A glycine, with no side chain to shield its backbone, lies on a strand at this site on a prolyl hydroxylase family protein from Burkholderiales. The binder is a 126-residue nanobody. Every structure and binding outcome here comes from computation, not experiment.

Target sequence: MYYPTGAGSEPHHDYLAPTNAANRESIARSGQRVSTLVTYLNDVPEGGQTVFPQLGLAVSPIRGNACYFEYGDGKGGVDARSLHASAAVIRGEKWVMTKWMRERRFVAAGSQNSIR

Starting nanobody: QVQLQESGGGLVQAGGSLRLSCAASGGTIRRLDMAWFRQAPGKAREFAAGIFWVGGFTDYEDSVKGRFTISRDNAKNTMYLQMNSLKPEDTAVYYCAALRAPPVYRLSRAEQYDYWGKGTQVTVSS

Folding the sequences together gives this model.
């Protein structure tokens, strides 16, 4: 994912809301998103923090660092504390690698359901 | 080096309002995360409110949420704390503080702050 100077995101959750056909198809094929790993691929000279407003927490984008968070609430919903945003890039640019982990659907021996 | 000076403290009756200011000199607050901490007599210093320099996101201690509003004016190099519906338990010395963003940080963690004001007394009478 790429954020040029001036870019950021609004506060959001990575949980796939089942409110449109694309999300419903994605959930059916691969399961719901349960956690996110964000790896920072470069240093951002100014701005670009990952901010968790409900926690008063920020992570600065330093090359080679990563931010991991889970967002299941144990009841099939989303933990409000996982609300996050990419703060605007003030100088430079921000490159991240984002990996979304899905619940496992393993129907052979050892079936596991990680719905939270 | 950034130097911080609080003002606006004083004596106010319960239910009243005060606005604290934290004026900065020797550097800009534009790239600093900032907070208000308070210390009541005989108690540990505690977080009251904080504001990230990026995005203007704020955090509040539960006991002040809805009554206090933190804000900043980068052009005046000043942070504010609007305190409404004041209670006797809000009586404390109020400190402003600022930090430069380390790799991971929380607004509520006093030990992370690099710059501190000298404090301003707020007294709320019954």
């Amino acid at each position: 994912m790429y954020y040029p100077t001036g870019a950021g995101s609004e506060p959001h959750h990575d949980y796939l809301a089942p409110t449109n056909a694309a999300n419903r198809e994605s959930i059916a094929r691969s399961g719901q998103r349960v956690s996110t790993l964000v790896t920072y691929l470069n240093d951002v000279p100014e701005g670009g923090q990952t901010v968790f407003p409900q926690l008063g927490l920020a992570v600065s984008p330093i090359r080679g660092n990563a931010c991991y968070f889970e967002y299941g609430d144990g009841k099939g919903g989303v933990d409000a504390r996982s609300l996050h945003a990419s703060a605007a890039v003030i100088r430079g640019e921000k490159w991240v690698m984002t990996k979304w982990m899905r619940e496992r659907r393993f129907v052979a021996a050892g079936s596991q359901n990680s719905i939270r | 080096q950034v130097q911080l000076q609080e003002s606006g403290g004083g004596l106010v009756q319960a239910g009243g309002s005060l606005r604290l200011s934290c004026a900065a000199s020797g550097g800009t607050i534009r790239r600093l995360d900032m907070a208000w901490f308070r210390q009541a007599p005989g108690k540990a210093r505690e977080f009251a409110a904080g504001i990230f320099w990026v995005g203007g996101f704020t955090d509040y201690e539960d006991s002040v949420k809805g009554r206090f509003t933190i804000s900043r004016d980068n052009a005046k190099n000043t942070m504010y704390l609007q305190m409404n519906s004041l209670k006797p338990e809000d009586t404390a010395v109020y400190y402003c503080a600022a930090l430069r963003a380390p790799p991971v940080y929380r607004l509520s963690r006093a030990e992370q702050y690099d710059y501190w004001g000298k404090g301003t007394q707020v007294t709320v009478s019954s």

Numbering runs sequentially along each chain, not by an antibody scheme. That glycine is target G56. The nanobody's CDR3 loop makes backbone hydrogen bonds with it and with target A58 and S60, while CDR2 lays aromatic side chains alongside. Each mutant is made from and compared with the baseline, the best design so far.

What happens with R to G at position 31 and P to Y at position 102?

Result: A predicted gain, and both edits enter the baseline. In CDR1, G31 gives up the arginine's salt bridge and only grazes target E46, and binder W53 stops packing on target G47. In CDR3, Y102 keeps the backbone hydrogen bond to target S60. The salt bridge appears dispensable, but these contacts do not explain the gain.

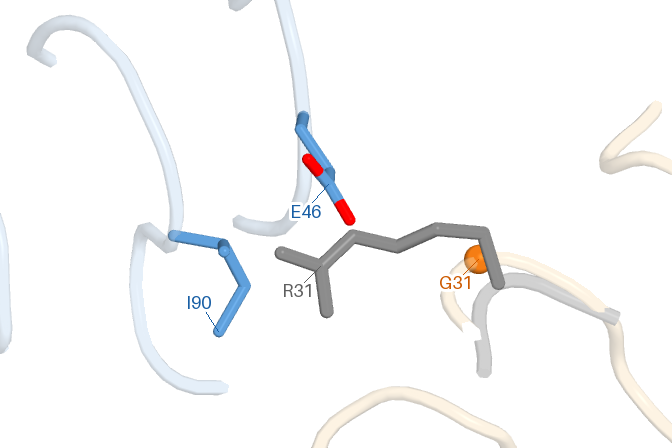
R to G at position 31 near target E46 and I90, with the old side chain gray, the new one orange and target residues blue. The close-ups each come from a single predicted structure, whose polar contacts are dashed; a bond that most other predictions lack is treated as absent in the text.

What about Y to S at position 105 with R to K at position 106?

Result: The predicted loss is large, with no reliable pose. In the baseline's CDR3, Y105 rests on target A58 and bonds to its backbone, while R106 lies against target L57 and bonds to the backbone of L55. Both replacements are smaller and may cover the strand less well.

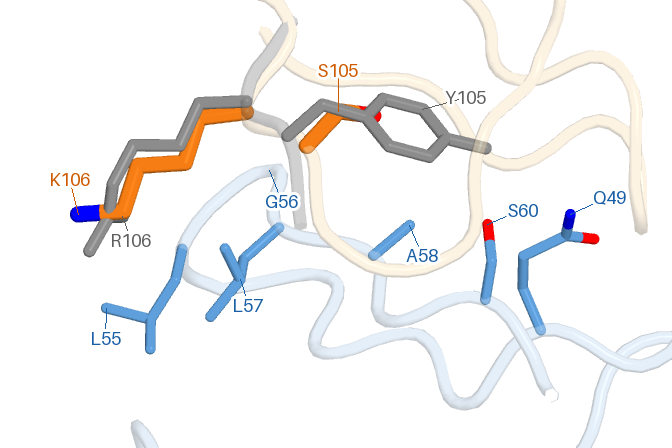
Y to S at position 105 and R to K at position 106, overlaid on the baseline pose by target L55, L57 and A58.

How do M to V at position 34 and R to L at position 106 fare?

Result: Predicted binding is essentially unchanged, so the baseline stays. Neither residue at CDR1 position 34 touches the target consistently. L106 drops the hydrogen bond to target L55 but still packs against L57, suggesting that nonpolar contact can suffice here.

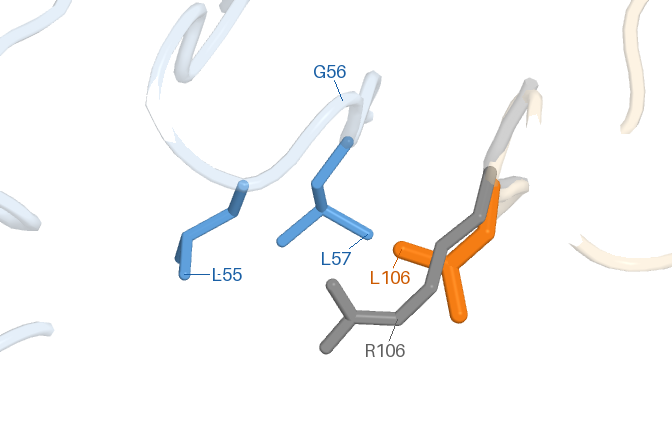
R to L at position 106 beside target L55, G56 and L57.

What follows from F to Y at position 52 and Y to F at position 102?

Result: A large predicted loss, and the complex cannot be placed with confidence. Baseline F52, in CDR2, sits on target V51, G56, L57 and A58, where an added hydroxyl may be hard to accommodate. Position 102 loses a hydroxyl at the same time, so the cause is uncertain.

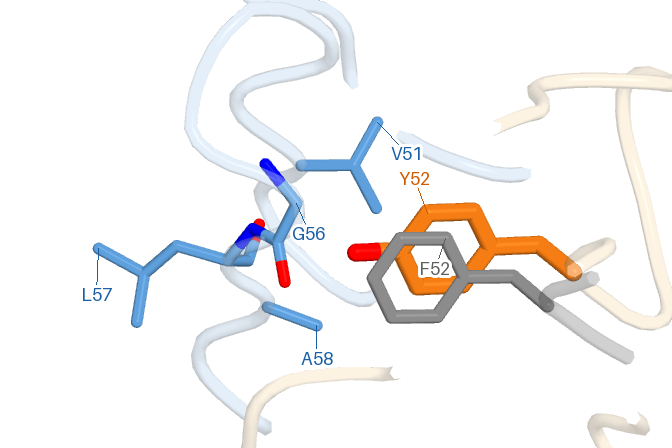
F to Y at position 52 with target V51, G56, L57 and A58.

What comes of Y to F at position 105 and R to I at position 106?

Result: This mutant takes a large predicted loss. F105 keeps the backbone bond to target A58 but no longer packs on it. I106 still meets target L57, without bonding to L55. Since the leucine mutant tolerated losing that bond, the missing tyrosine hydroxyl or isoleucine's branching is a likelier cause.

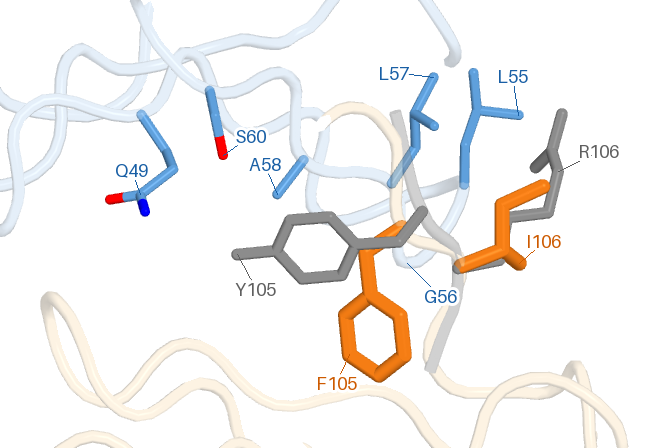
Y to F at position 105 and R to I at position 106 near target L55, L57 and A58.

How does the nanobody take A to F at position 101 and P to M at position 103?

Result: The predicted loss is large, and no dependable pose emerges. In the baseline's CDR3, A101 just brushes target Q49 and S60, while P103 pairs with the S60 backbone and leans on target I62. A bulky ring could crowd the loop, and removing proline could loosen it.

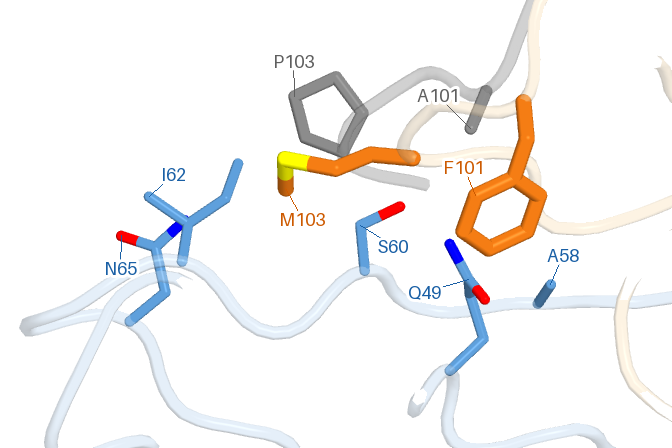
A to F at position 101 and P to M at position 103, overlaid on the baseline pose by target Q49, S60 and I62.

What about Y to R at position 102 with Y to D at position 105?

Result: A large predicted loss, without a trustworthy pose. Baseline Y102 bonds to target S60 through its backbone, which arginine could also do. Aspartate at 105 puts a short, charged group where a ring covered target A58, making it the more plausible culprit.

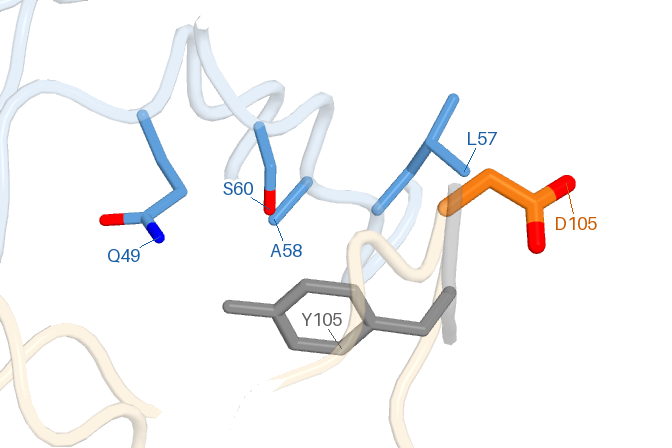
Y to D at position 105, overlaid on the baseline pose by target Q49, L57, A58 and S60.

What do F to M at position 52 and P to V at position 103 do?

Result: They bring a large predicted loss and leave the pose uncertain. The mutant gives up both the flat ring over target V51 and G56 to A58 and the rigid proline beside target S60 and I62. Either edit could be responsible.

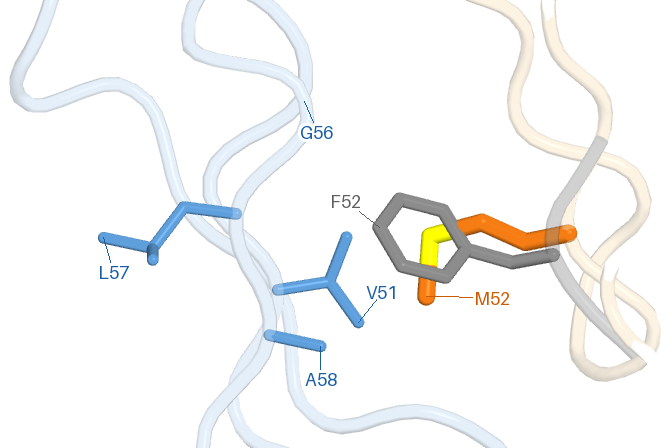
F to M at position 52 with target V51, G56, L57 and A58.

And F to M at position 52 by itself?

Result: A predicted loss. M52 still reaches target V51 and A58 but leaves G56 and L57, so a flexible chain seems to cover this patch less fully than a ring. The loss is milder than in the previous mutant, implying that valine at 103 adds its own cost.

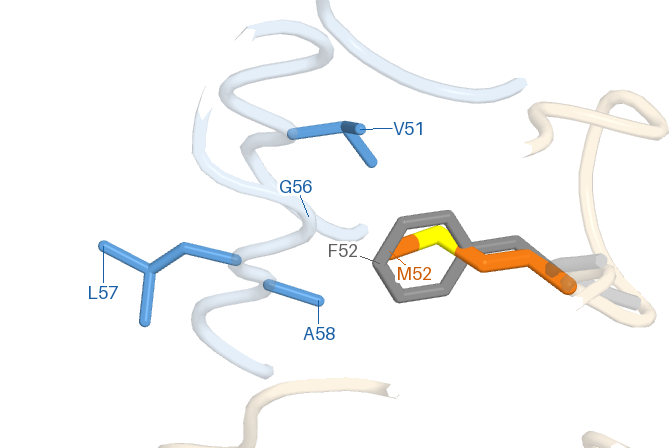
The lone edit F to M at position 52 near target V51, G56, L57 and A58.

How do Y to L at position 105 and R to D at position 106 fare?

Result: The model shows a large predicted loss and settles on no firm pose. Leucine replaces the ring on target A58. Aspartate brings a negative charge to greasy target L57 and cannot donate arginine's hydrogen bond to L55. Their separate effects are unknown.

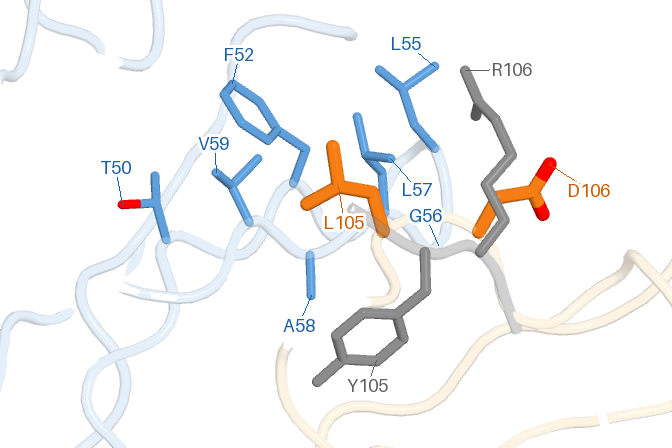
Y to L at position 105 and R to D at position 106, overlaid on the baseline pose by target L55, L57 and A58.

What happens with L to M at position 99 and R to L at position 106?

Result: The pair yields a predicted gain and is carried forward. L106 again packs on target L57 and forgoes the bond to L55. Position 99, in CDR3, has no lasting target contact before or after. The same leucine made no difference when paired with V34, so the partner edit seems to matter, though the contacts do not show how.

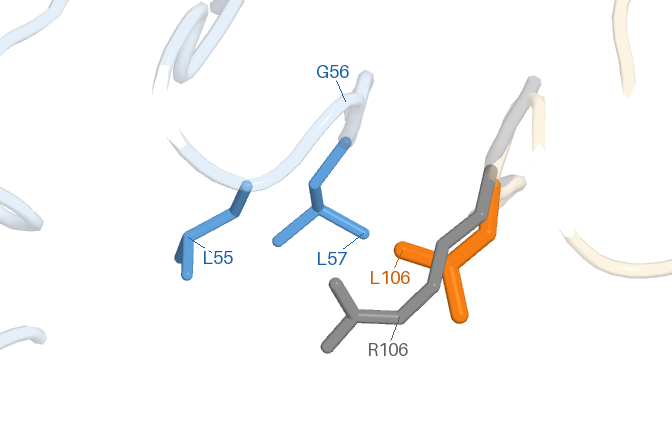
R to L at position 106 against target L55, G56 and L57.

What follows from Y to T at position 102 and Y to F at position 105?

Result: A large predicted loss, with no convincing pose. Baseline Y102 bonds to target S60, and Y105 now packs on target Q49 as well as A58. Both mutants carrying F105 lose heavily, hinting that the hydroxyl matters, but each has a second edit.

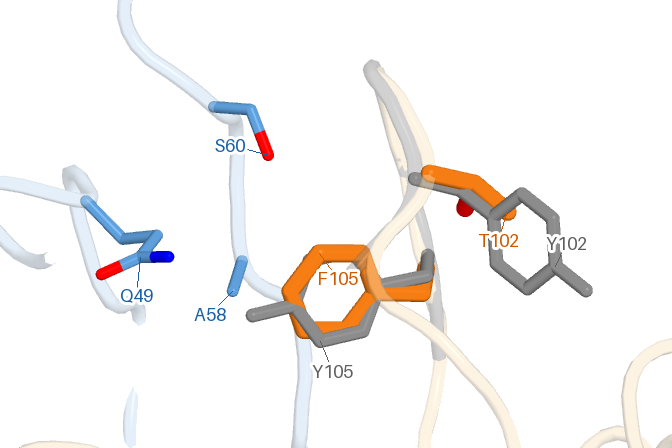
Y to T at position 102 and Y to F at position 105 near target Q49, A58 and S60.

What does Y to R at position 102 do alone?

Result: It gives a predicted gain, and R102 joins the baseline. The backbone bond to target S60 persists and no new contact explains the gain, though arginine may suit a position open to water. This also points to D105 as the trouble in the earlier pair.

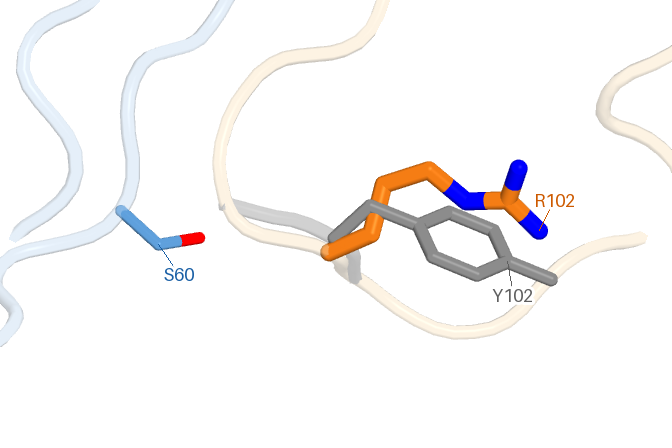
Y to R at position 102 beside target S60.

What about V to Y at position 54 with A to K at position 101?

Result: The outcome is a predicted loss. In CDR2, V54 packs on target Q49 and A87. Y54 leaves A87, keeps Q49, spreads over E46, G47 and I90, and hydrogen-bonds to E46. K101 only skims the target, and binder R30 gains a salt bridge to E46. However, binder W53 loses its hydrogen bond to E46 and its contact with I90, and binder Y105 comes off Q49. The new contacts may be displacing better ones.

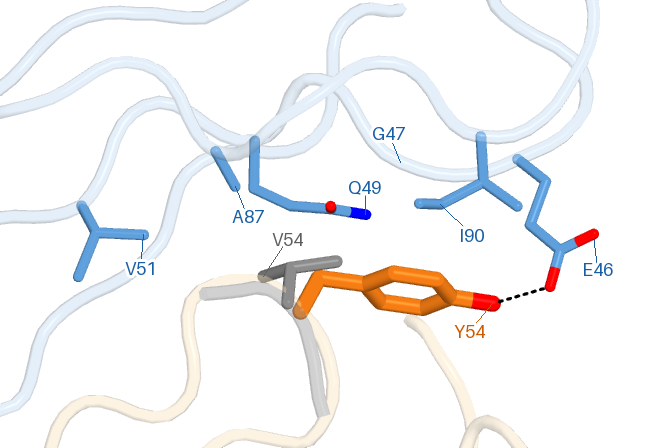
V to Y at position 54 among target E46, G47, Q49, V51, A87 and I90.

How does L to S at position 106 fare?

Result: A large predicted loss. The nanobody adopts a different pose, where S106 barely reaches target G76 and the packing on L57 is gone. A small polar residue apparently cannot supply the nonpolar surface that leucine or arginine's long stem offers.

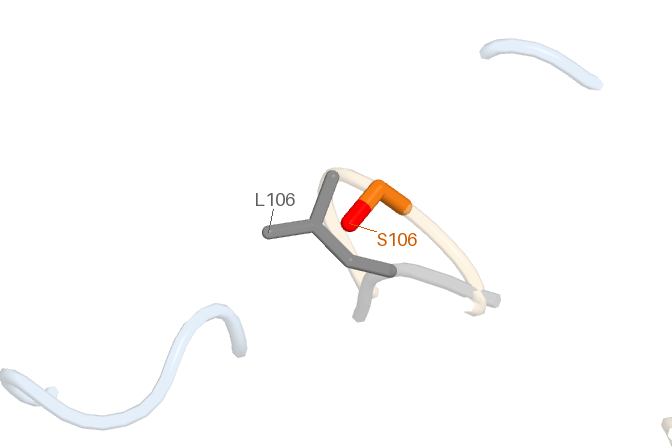
L to S at position 106, with the baseline overlaid on the new pose and no target residue near enough to draw.

What comes of F to L at position 52 and L to I at position 107?

Result: Together they make a predicted loss. L52 retains only target V51 from the ring's patch. In CDR3, I107 keeps the backbone bond to target G56 and adds packing there, but binder D59 leaves G56 and binder F57 leaves target A85. Reduced coverage at 52 is the likely cause, as with methionine.

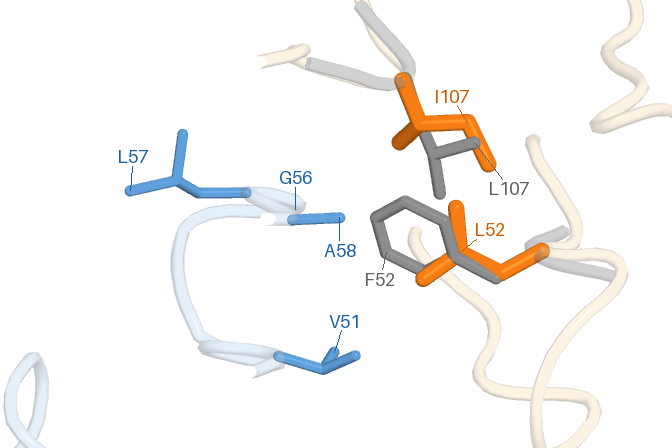
F to L at position 52 and L to I at position 107 near target V51, G56, L57 and A58.

What happens with Y to E at position 105?

Result: The edit brings a predicted loss. E105 holds the backbone bond to target A58 but packs on neither A58 nor Q49. Binder W53 loses its bond to target E46, while binder L107 gains contact with target G56. Backbone pairing evidently does not replace tyrosine's side chain.

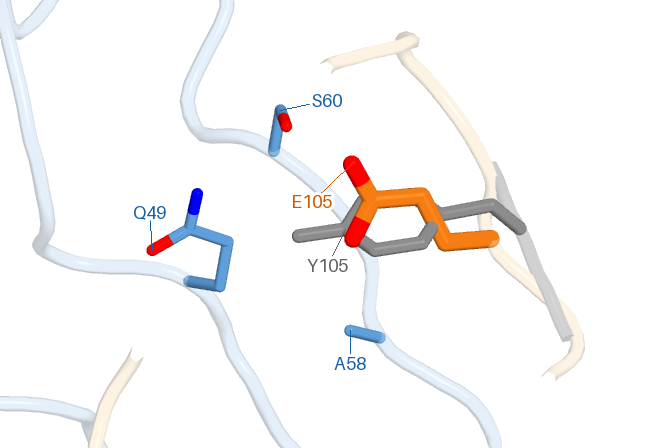
Y to E at position 105 by target Q49, A58 and S60.

How do F to Y at position 52 and F to W at position 57 fare?

Result: The predicted loss is large. Y52 adds hydrogen bonds to the backbone of target G56 and L57 but stops packing on L57. In CDR2, W57 keeps phenylalanine's contacts with target P11, V51, P53 and A85 and adds A87. The contacts do not explain so large a drop, though Y52 appears in both mutants that test it with a large loss, making its hydroxyl a suspect.

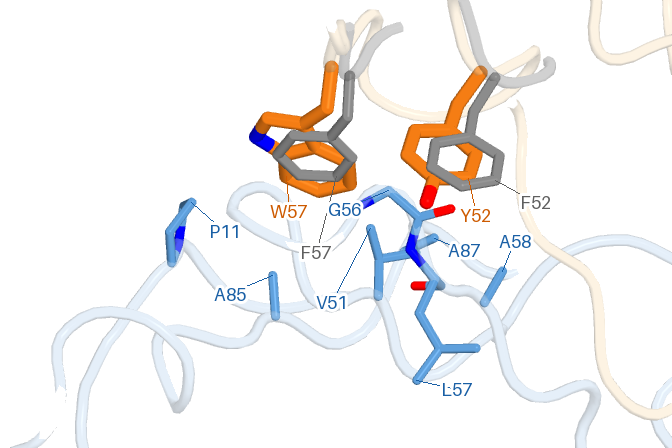
F to Y at position 52 and F to W at position 57 with target P11, V51, G56, L57, A58, A85 and A87.

The best design overall carries R to G at position 31, L to M at position 99, P to R at position 102 and R to L at position 106. It shows a large predicted gain over the start, with a confidently modelled interface.

Final nanobody: QVQLQESGGGLVQAGGSLRLSCAASGGTIRGLDMAWFRQAPGKAREFAAGIFWVGGFTDYEDSVKGRFTISRDNAKNTMYLQMNSLKPEDTAVYYCAAMRARPVYLLSRAEQYDYWGKGTQVTVSS

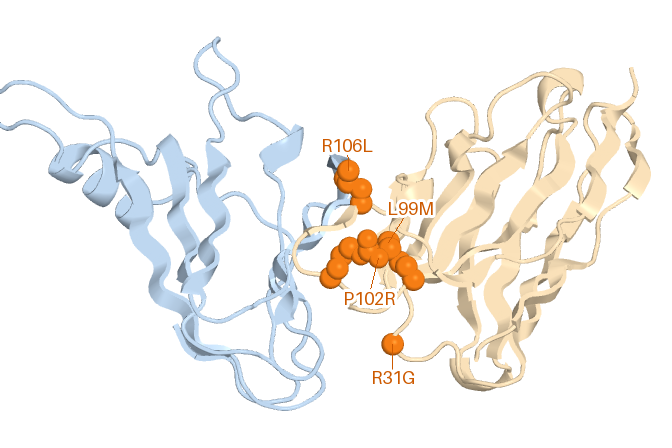
The whole final complex, with the target pale blue, the nanobody pale orange and side chains that differ from the start as orange spheres.

For this target, the predictions favor a CDR3 whose backbone bonds to target G56, A58 and S60 through binder positions 107, 105, 103 and 102. They favor tyrosine at 105 over target Q49 and A58, a side chain with nonpolar length such as leucine at 106 against target L57, and proline at 103 beside target I62. At 102, arginine is preferred to tyrosine.

In CDR2, they favor phenylalanine at 52 across target V51 and G56 to A58. The best design also keeps W53 at target E46 and I90, compact V54 at Q49 and A87, and F57 on the patch around P11 and P53, though none of these is tested alone. The predictions argue against replacing F52 or Y105, putting a small polar residue at 106, and adding bulk at 54 or 101 merely to make more contacts.